# Design review: a nanobody against an ABM domain protein

The target is an ABM domain-containing protein from Burkholderiales, possibly one domain of a longer chain. Its site spans helices, loops and the edge of the nearby strand region.

Target sequence: MITFVRRVRMRNGHFDEALRLLRQRVDYLWDQHGLKLELKIRFGGPVGEVALVSHHRDAAELEHLRQKLMFDAGSNQLLRALSEVTLAGETRDEIWMD

Starting nanobody: QVQLQESGGGLVQAGDSLRLSCAASGRTDRIYGAGWFRQAPGKEREFVAGILWNDPRTHYADFVKGRFTISRDNVKNTVYLQMNSLKPEDTAVYYCAAIVRLDDTDLDIYYFYWGQGTQVTVSS

Folding the sequences together gives this model.
């Protein structure tokens, strides 16, 4: 079992829009791919940091999902909208093992 | 930027084969991958098959399994979809897409260029 974590910094002045788009992406991934993506807001860290958390059987399952999302036009459209309200260069991806 | 032209669609009977072609022009040096999508009337556009431009990896939707094959000719900047054992439910407009990675973000965003589509109709 592995846990994927993407940390993202929302752009100052755009928190409401960024959170709305992030929640829309959570719903989209559930509806289209059955992926449970959890949105968490960081307490006690940089203002505007959020985490997107998902759980996978192994690295192969995660990689298969990444390939499917590469060709998912709706997912990419949401990510493009998010890029306007997040800070480039502040995104960090982490993979944790049980 | 990238222009795509599909060809090879038509009317066929169940069990027949068709080969779709997609010729890319313009900024083809920016293409990261290409794929085929389809849209039946009243339904959303759905992924069929994808191929990376400089990597041998291919990807198929679950419903394709064993019937369709995607390939490419990098000299001609052309992507092909060989469709075998066609069924009436494969009836749709088939769209070619080219994906370009946006380098100025760290969200792994791919921008899509779309062709105009080619109709595939499979009668029983």
């Amino acid at each position: 079992m592995i846990t994927f974590v993407r940390r993202v910094r929302m752009r100052n002045g755009h928190f409401d829009e960024a959170l709305r788009l992030l929640r829309q992406r959570v719903d989209y991934l559930w509806d289209q791919h059955g992926l449970k993506l959890e949105l968490k807001i960081r307490f006690g860290g940089p203002v505007g940091e959020v985490a997107l958390v998902s759980h996978h059987r192994d690295a192969a399952e995660l990689e298969h999902l990444r390939q499917k999302l590469m060709f998912d036009a709706g997912s990419n459209q949401l990510l493009r909208a998010l890029s306007e309200v997040t800070l480039a260069g502040e995104t960090r991806d982490e993979i944790w093992m049980d | 930027q990238v222009q795509l032209q599909e060809s090879g669609g038509g009317l066929v009977q169940a069990g027949d084969s068709l080969r779709l072609s997609c010729a890319a022009s313009g900024r083809t040096d920016r293409i990261y991958g290409a794929g085929w999508f389809r849209q039946a009337p009243g339904k959303e556009r759905e992924f069929v098959a994808g191929i990376l431009w400089n990597d041998p990896r291919t990807h198929y939707a679950d419903f394709v399994k064993g019937r369709f094959t995607i390939s490419r000719d990098n000299v001609k900047n052309t992507v092909y979809l060989q469709m075998n054992s066609l069924k009436p439910e494969d009836t749709a407009v088939y769209y070619c897409a080219a994906i370009v990675r946006l380098d100025d973000t760290d969200l792994d965003i791919y921008y899509f260029y779309w062709g105009q589509g080619t109709q595939v109709t499979v009668s029983s």

Residues are numbered sequentially along each chain, not by an antibody scheme. All structures and binding effects here are computed, and none is measured.

## Glycine 35 to leucine, histidine 59 to leucine

The mutant ranks worse than the start, which remains the running best. Binder His59 had hydrogen-bonded to target Gln67, which a leucine side chain cannot do, and Gly35 had grazed target Phe71. No reliable pose emerges to show which change matters.

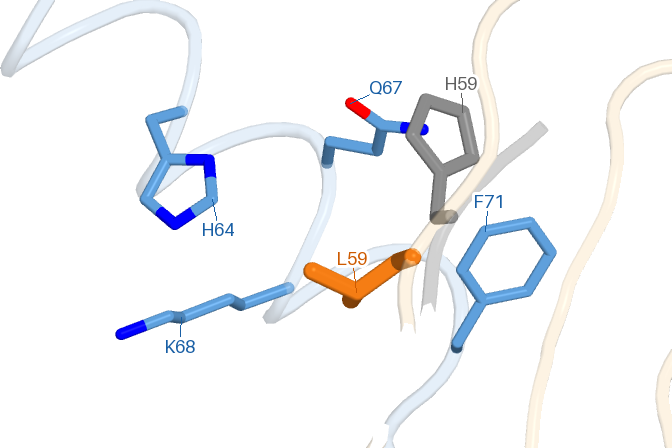
Histidine 59 to leucine near target Gln67 and Phe71, with the old side chain gray, the new orange and target residues blue. Here and below, any dashes link polar atoms that lie close in one sampled model; only those that persist from model to model count as bonds in the text.

## Alanine 34 to valine, leucine 52 to methionine

Predicted affinity rises, and both changes are kept. Binder Leu52 touched target Met70; the longer, flexible methionine also reaches Gln67 and Phe71. Binder Val34 stays marginal, and Arg57 loses its salt bridge to target Glu63.

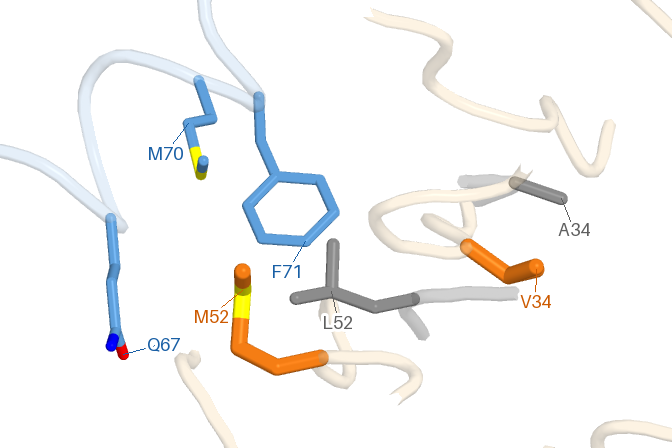
Leucine 52 to methionine and alanine 34 to valine, with target Gln67, Met70 and Phe71.

## Glycine 33 to arginine, tyrosine 111 to asparagine

This pair ranks far worse and is dropped. The pose is uncertain, but arginine may crowd target Phe71, while asparagine removes the binder ring that lay against target Arg80.

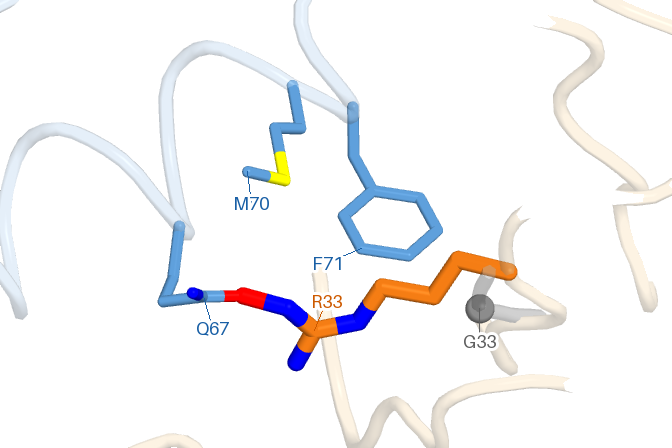
Glycine 33 to arginine near target Met70 and Phe71.

## Arginine 57 to valine, leucine 102 to alanine

The modelled interaction gets stronger, giving a new running best. Binder Arg57 skimmed target Glu63 and Gln67, valine skims only Gln67, and binder position 102 has no lasting contact either way. These contacts do not explain the gain.

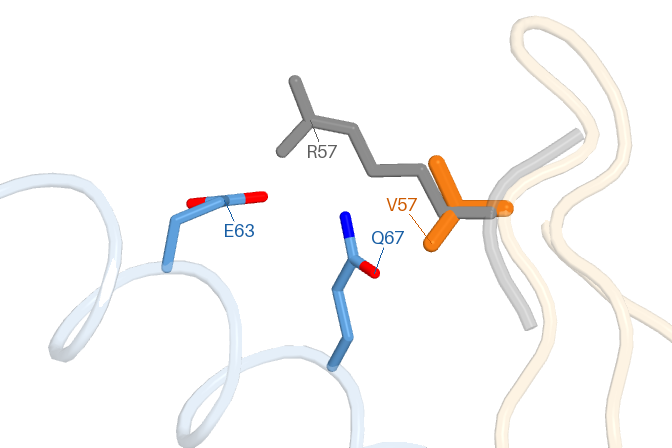
Arginine 57 to valine near target Glu63 and Gln67.

## Tyrosine 110 to isoleucine, phenylalanine 112 to valine

Predicted affinity falls sharply, so both aromatics stay. Binder Ile110 still meets target Met70 and Asn76, but its backbone hydrogen bond moves from Asn76 to Arg80. Binder Val112, probably too short, loses the ring's contacts with target Phe71, Ala73 and Asn76.

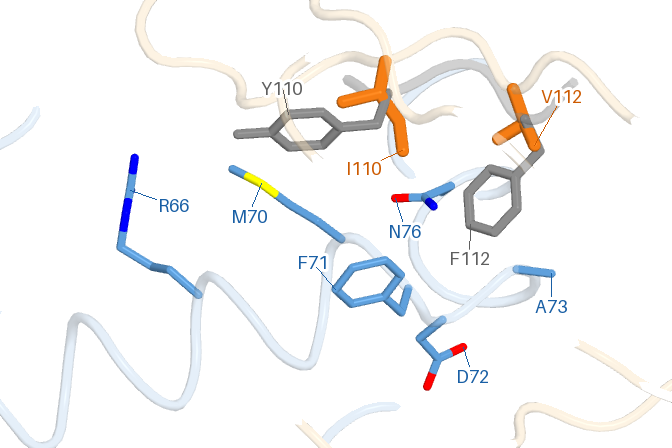
Tyrosine 110 to isoleucine and phenylalanine 112 to valine, with target Met70, Phe71 and Asn76.

## Asparagine 54 to arginine, isoleucine 109 to valine

The mutant ranks better and is carried forward. Binder position 54 remains without a stable contact, and Val109 keeps isoleucine's packing against target Leu79 and Arg80. Binder Phe37, Thr105 and Asp106 gain contacts with target Phe71, Ser83 and Ala88 respectively, suggesting a closer overall fit.

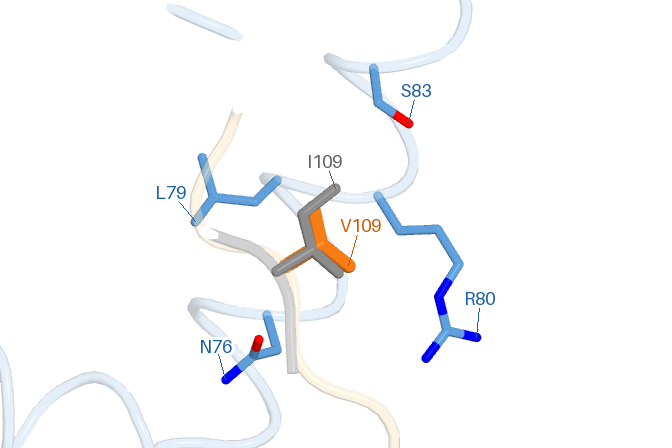
Isoleucine 109 to valine near target Leu79 and Arg80.

## Glycine 50 to lysine, phenylalanine 112 to arginine

These changes are predicted to destabilize the complex greatly and are discarded. Both put charged chains at binder positions that bordered hydrophobic target Phe71, a plausible mismatch, though there is no dependable pose to confirm it.

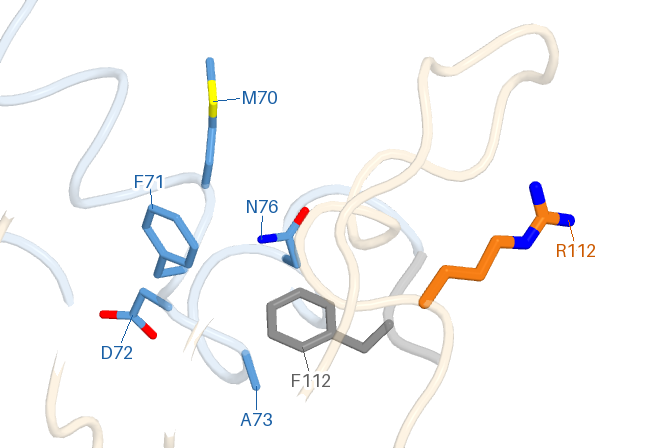
Phenylalanine 112 to arginine, overlaid on the earlier pose, with target Phe71, Ala73 and Asn76.

## Tyrosine 32 to asparagine, isoleucine 99 to valine

Predicted affinity rises, making this the running best. Binder Val99 contacts target Met70 and Phe71, where isoleucine met only Phe71. Binder Asn32 brushes target Met70, which tyrosine did not steadily reach, while binder Phe37 loses its Phe71 contact. Smaller side chains may let this helix settle closer.

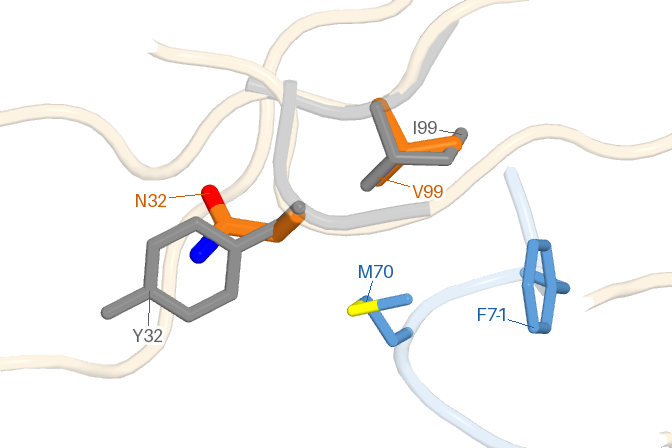
Isoleucine 99 to valine and tyrosine 32 to asparagine, with target Met70 and Phe71.

## Glycine 50 to arginine, isoleucine 51 to tyrosine

The modelled interaction gets much weaker, and neither change is kept. Binder Arg50 lies against target Gln67, Lys68 and Phe71, while binder Phe47 and His59 lose their packing there and Tyr51 makes no stable contact. Arginine appears to displace existing partners.

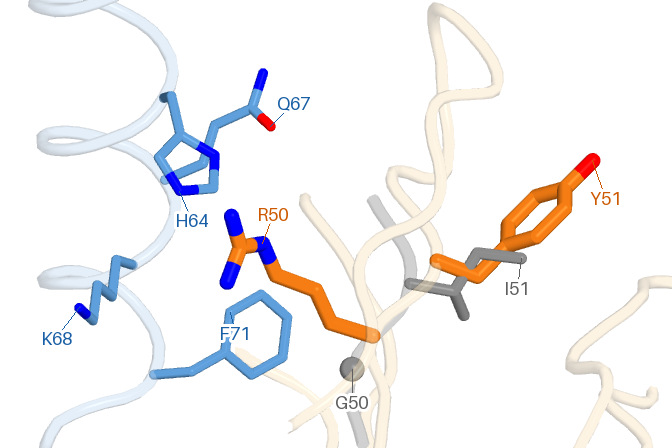
Glycine 50 to arginine and isoleucine 51 to tyrosine, with target Gln67, Lys68 and Phe71.

## Aspartate 108 to glycine, tyrosine 111 to aspartate

This pair is predicted to stabilize the complex and is adopted. Binder Asp111 replaces tyrosine's packing and hydrogen bond at target Arg80 with a salt bridge. Binder position 108 gives up its salt bridge to target Arg6, which now hydrogen-bonds with binder Leu107 through a backbone contact. Glycine's flexibility may permit that rearrangement.

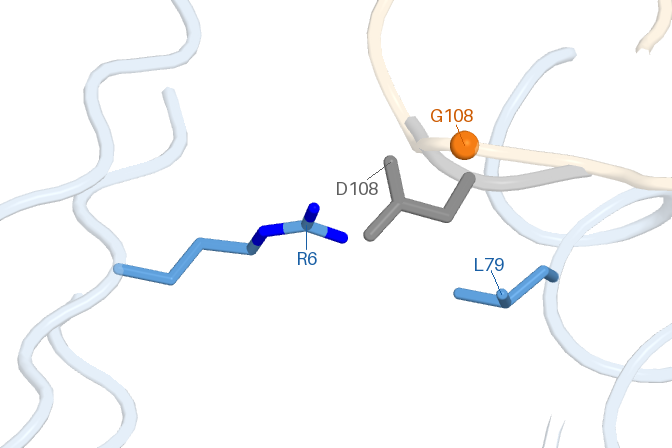
Aspartate 108 to glycine near target Arg6 and Leu79.

## Isoleucine 51 to arginine, aspartate 111 to glycine

The mutant ranks far worse and is set aside. The binder loses Asp111's salt bridge to target Arg80, plus some packing on target Met70 and Ala73. Binder Arg51 hardly meets the target but might disturb the nanobody's fold, so either change could be responsible.

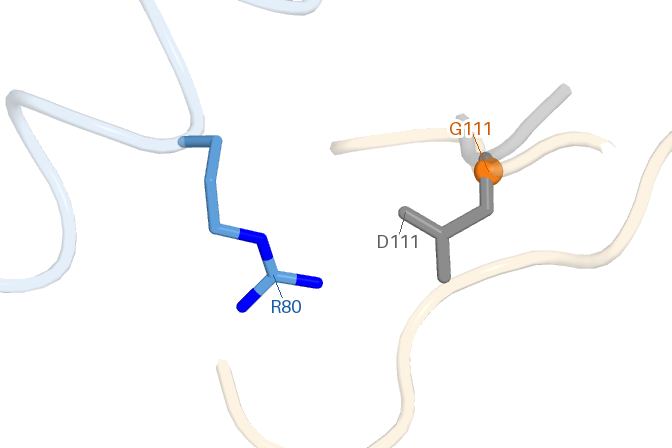
Aspartate 111 to glycine near target Arg80.

## Methionine 52 to phenylalanine, leucine 107 to phenylalanine

Predicted affinity falls, leaving the running best unchanged. Binder Phe52 keeps methionine's partners, while Phe107 gains target Val8 and Thr86 but loses Thr91. The larger ring may shift neighbouring binder Asp106, which loses contacts with target Ala88, Glu90 and Thr91.

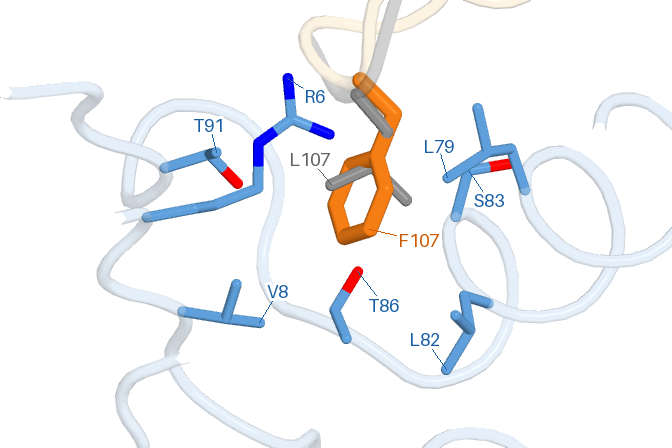
Leucine 107 to phenylalanine near target Val8, Leu82 and Thr86.

## Valine 57 to isoleucine, aspartate 103 to glutamate

The ranking hardly moves, and the changes are not kept. Binder position 57 still just grazes target Gln67 and position 103 still has no regular partner, consistent with conservative changes at the periphery.

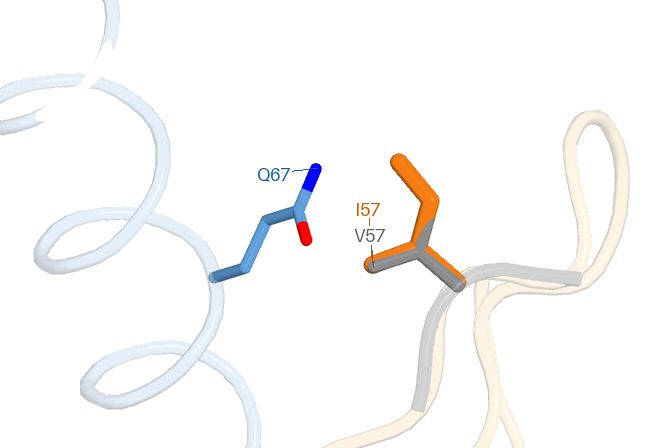
Valine 57 to isoleucine near target Gln67.

## Glycine 35 to tyrosine, leucine 107 to phenylalanine

This mutant ranks far worse and is rejected. With no trustworthy pose, crowding is only an inference: tyrosine adds bulk near target Phe71, and phenylalanine replaces a leucine that rested against target Leu82, Ser83 and Thr91.

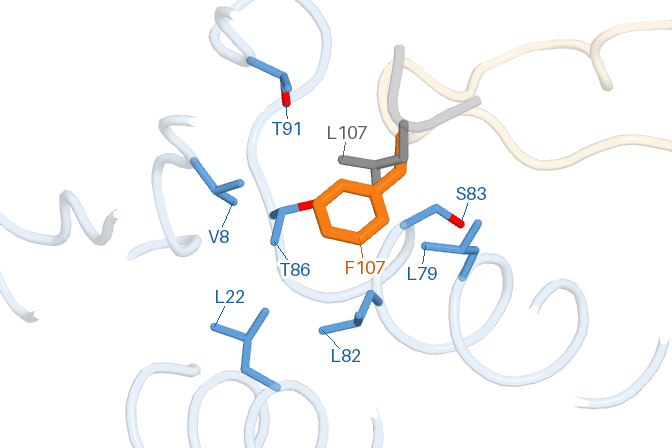
Leucine 107 to phenylalanine near target Leu82, Ser83 and Thr91.

## Isoleucine 51 to phenylalanine, aspartate 111 to threonine

Predicted affinity holds about level, and the running best stands. Binder Phe51 stays marginal, while Thr111 gives up the salt bridge and only brushes target Arg80. That bridge thus seems dispensable, unless phenylalanine compensates.

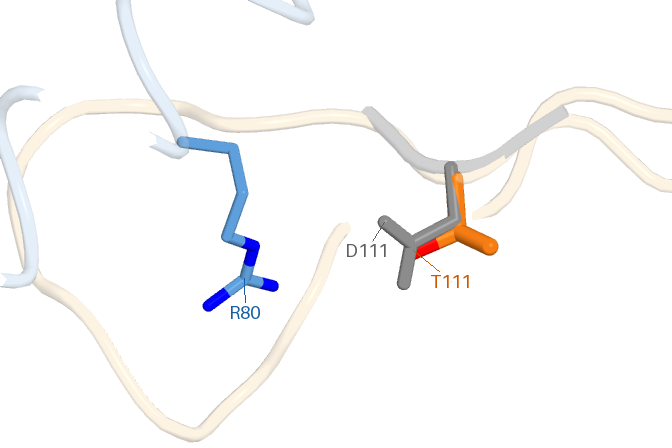
Aspartate 111 to threonine near target Arg80.

## Asparagine 32 to phenylalanine, glycine 33 to aspartate

The modelled interaction gets far weaker, and the pair is dropped. The original binder residues lightly touched target Met70 and Phe71. The new pose is unresolved, but added bulk or charge may fit that patch poorly.

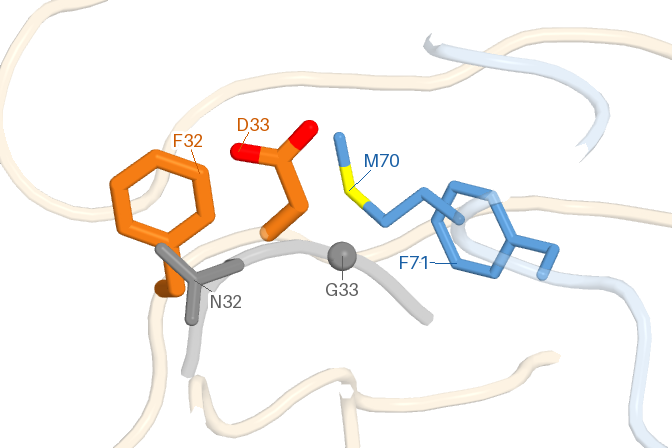
Glycine 33 to aspartate and asparagine 32 to phenylalanine, with target Met70 and Phe71.

## Isoleucine 51 to lysine, aspartate 106 to glutamine

Predicted affinity falls steeply, so neither change stays. Binder Asp106 hydrogen-bonded to the target backbone at Gly89, Glu90 and Thr91, and to Thr91's side chain. The longer, neutral glutamine holds only Gly89. Binder Lys51 remains at the fringe of target Phe71, though its charge may add to the loss.

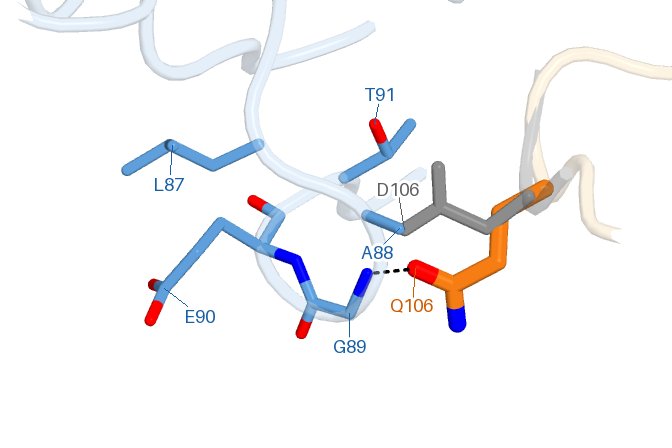
Aspartate 106 to glutamine near target Gly89, Glu90 and Thr91.

## Valine 34 to alanine, methionine 52 to leucine

This reversal ranks about the same and is not adopted. Binder Ala34 stays marginal, and Leu52 now reaches target Gln67, Met70 and Phe71 just as methionine does. The pair's earlier advantage apparently depended on the surrounding sequence.

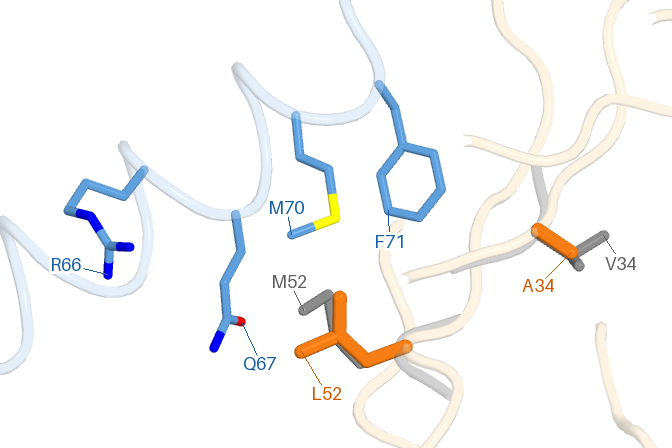
Methionine 52 to leucine and valine 34 to alanine, with target Gln67, Met70 and Phe71.

## Alanine 102 to tyrosine, valine 109 to glutamine

The changes are predicted to destabilize the complex and are left out. Binder Gln109 keeps target Leu79 but loses Arg80, and binder Tyr102 loses alanine's faint Arg80 contact. Binder Asp104's salt bridge to that arginine also disappears, suggesting a disturbed fit around it.

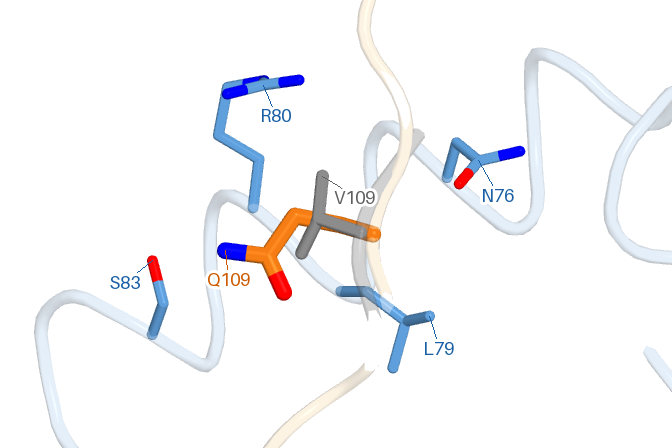
Valine 109 to glutamine near target Leu79 and Arg80.

## The final design and what the target wants

The overall best is the mutant that introduces aspartate 108 to glycine and tyrosine 111 to aspartate. It also carries Asn32, Val34, Met52, Arg54, Val57, Val99, Ala102 and Val109. It ranks far better than the start, with a confidently predicted interface.

Final nanobody: QVQLQESGGGLVQAGDSLRLSCAASGRTDRINGVGWFRQAPGKEREFVAGIMWRDPVTHYADFVKGRFTISRDNVKNTVYLQMNSLKPEDTAVYYCAAVVRADDTDLGVYDFYWGQGTQVTVSS

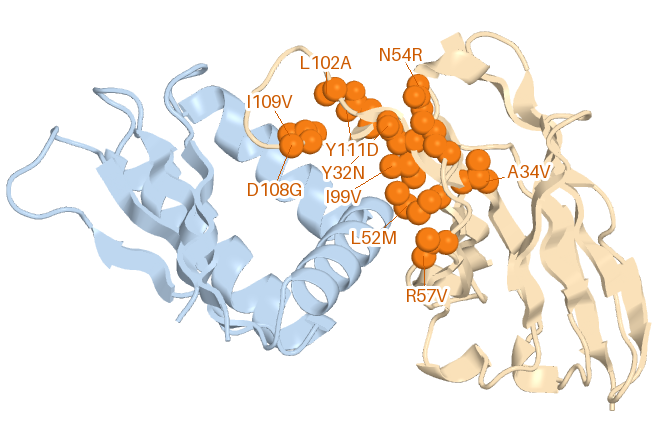
The final complex, with the target pale blue, the binder pale orange and changed side chains as orange spheres.

The predictions favor a hydrophobic cradle for target Met70 and Phe71, formed by binder Phe47, methionine or leucine at 52, Val99, and aromatic Tyr110 and Phe112. Beside it, binder His59 hydrogen-bonds to target Gln67.

In CDR3, they favor Asp106, whose short carboxylate engages the target loop from Gly89 to Thr91, and aliphatic Leu107 and Val109 against the target helix from Leu79 to Ser83. Binder Asp104 and Asp111 pair with target Arg80, although a mutant with threonine at 111 ranks similarly.

The predictions argue against enlarging binder glycines 33, 35 and 50, placing positive charge at 51, putting phenylalanine at 107 or removing the ring at 112. Because every mutant pairs two changes, these preferences rest on recurring patterns rather than isolated effects.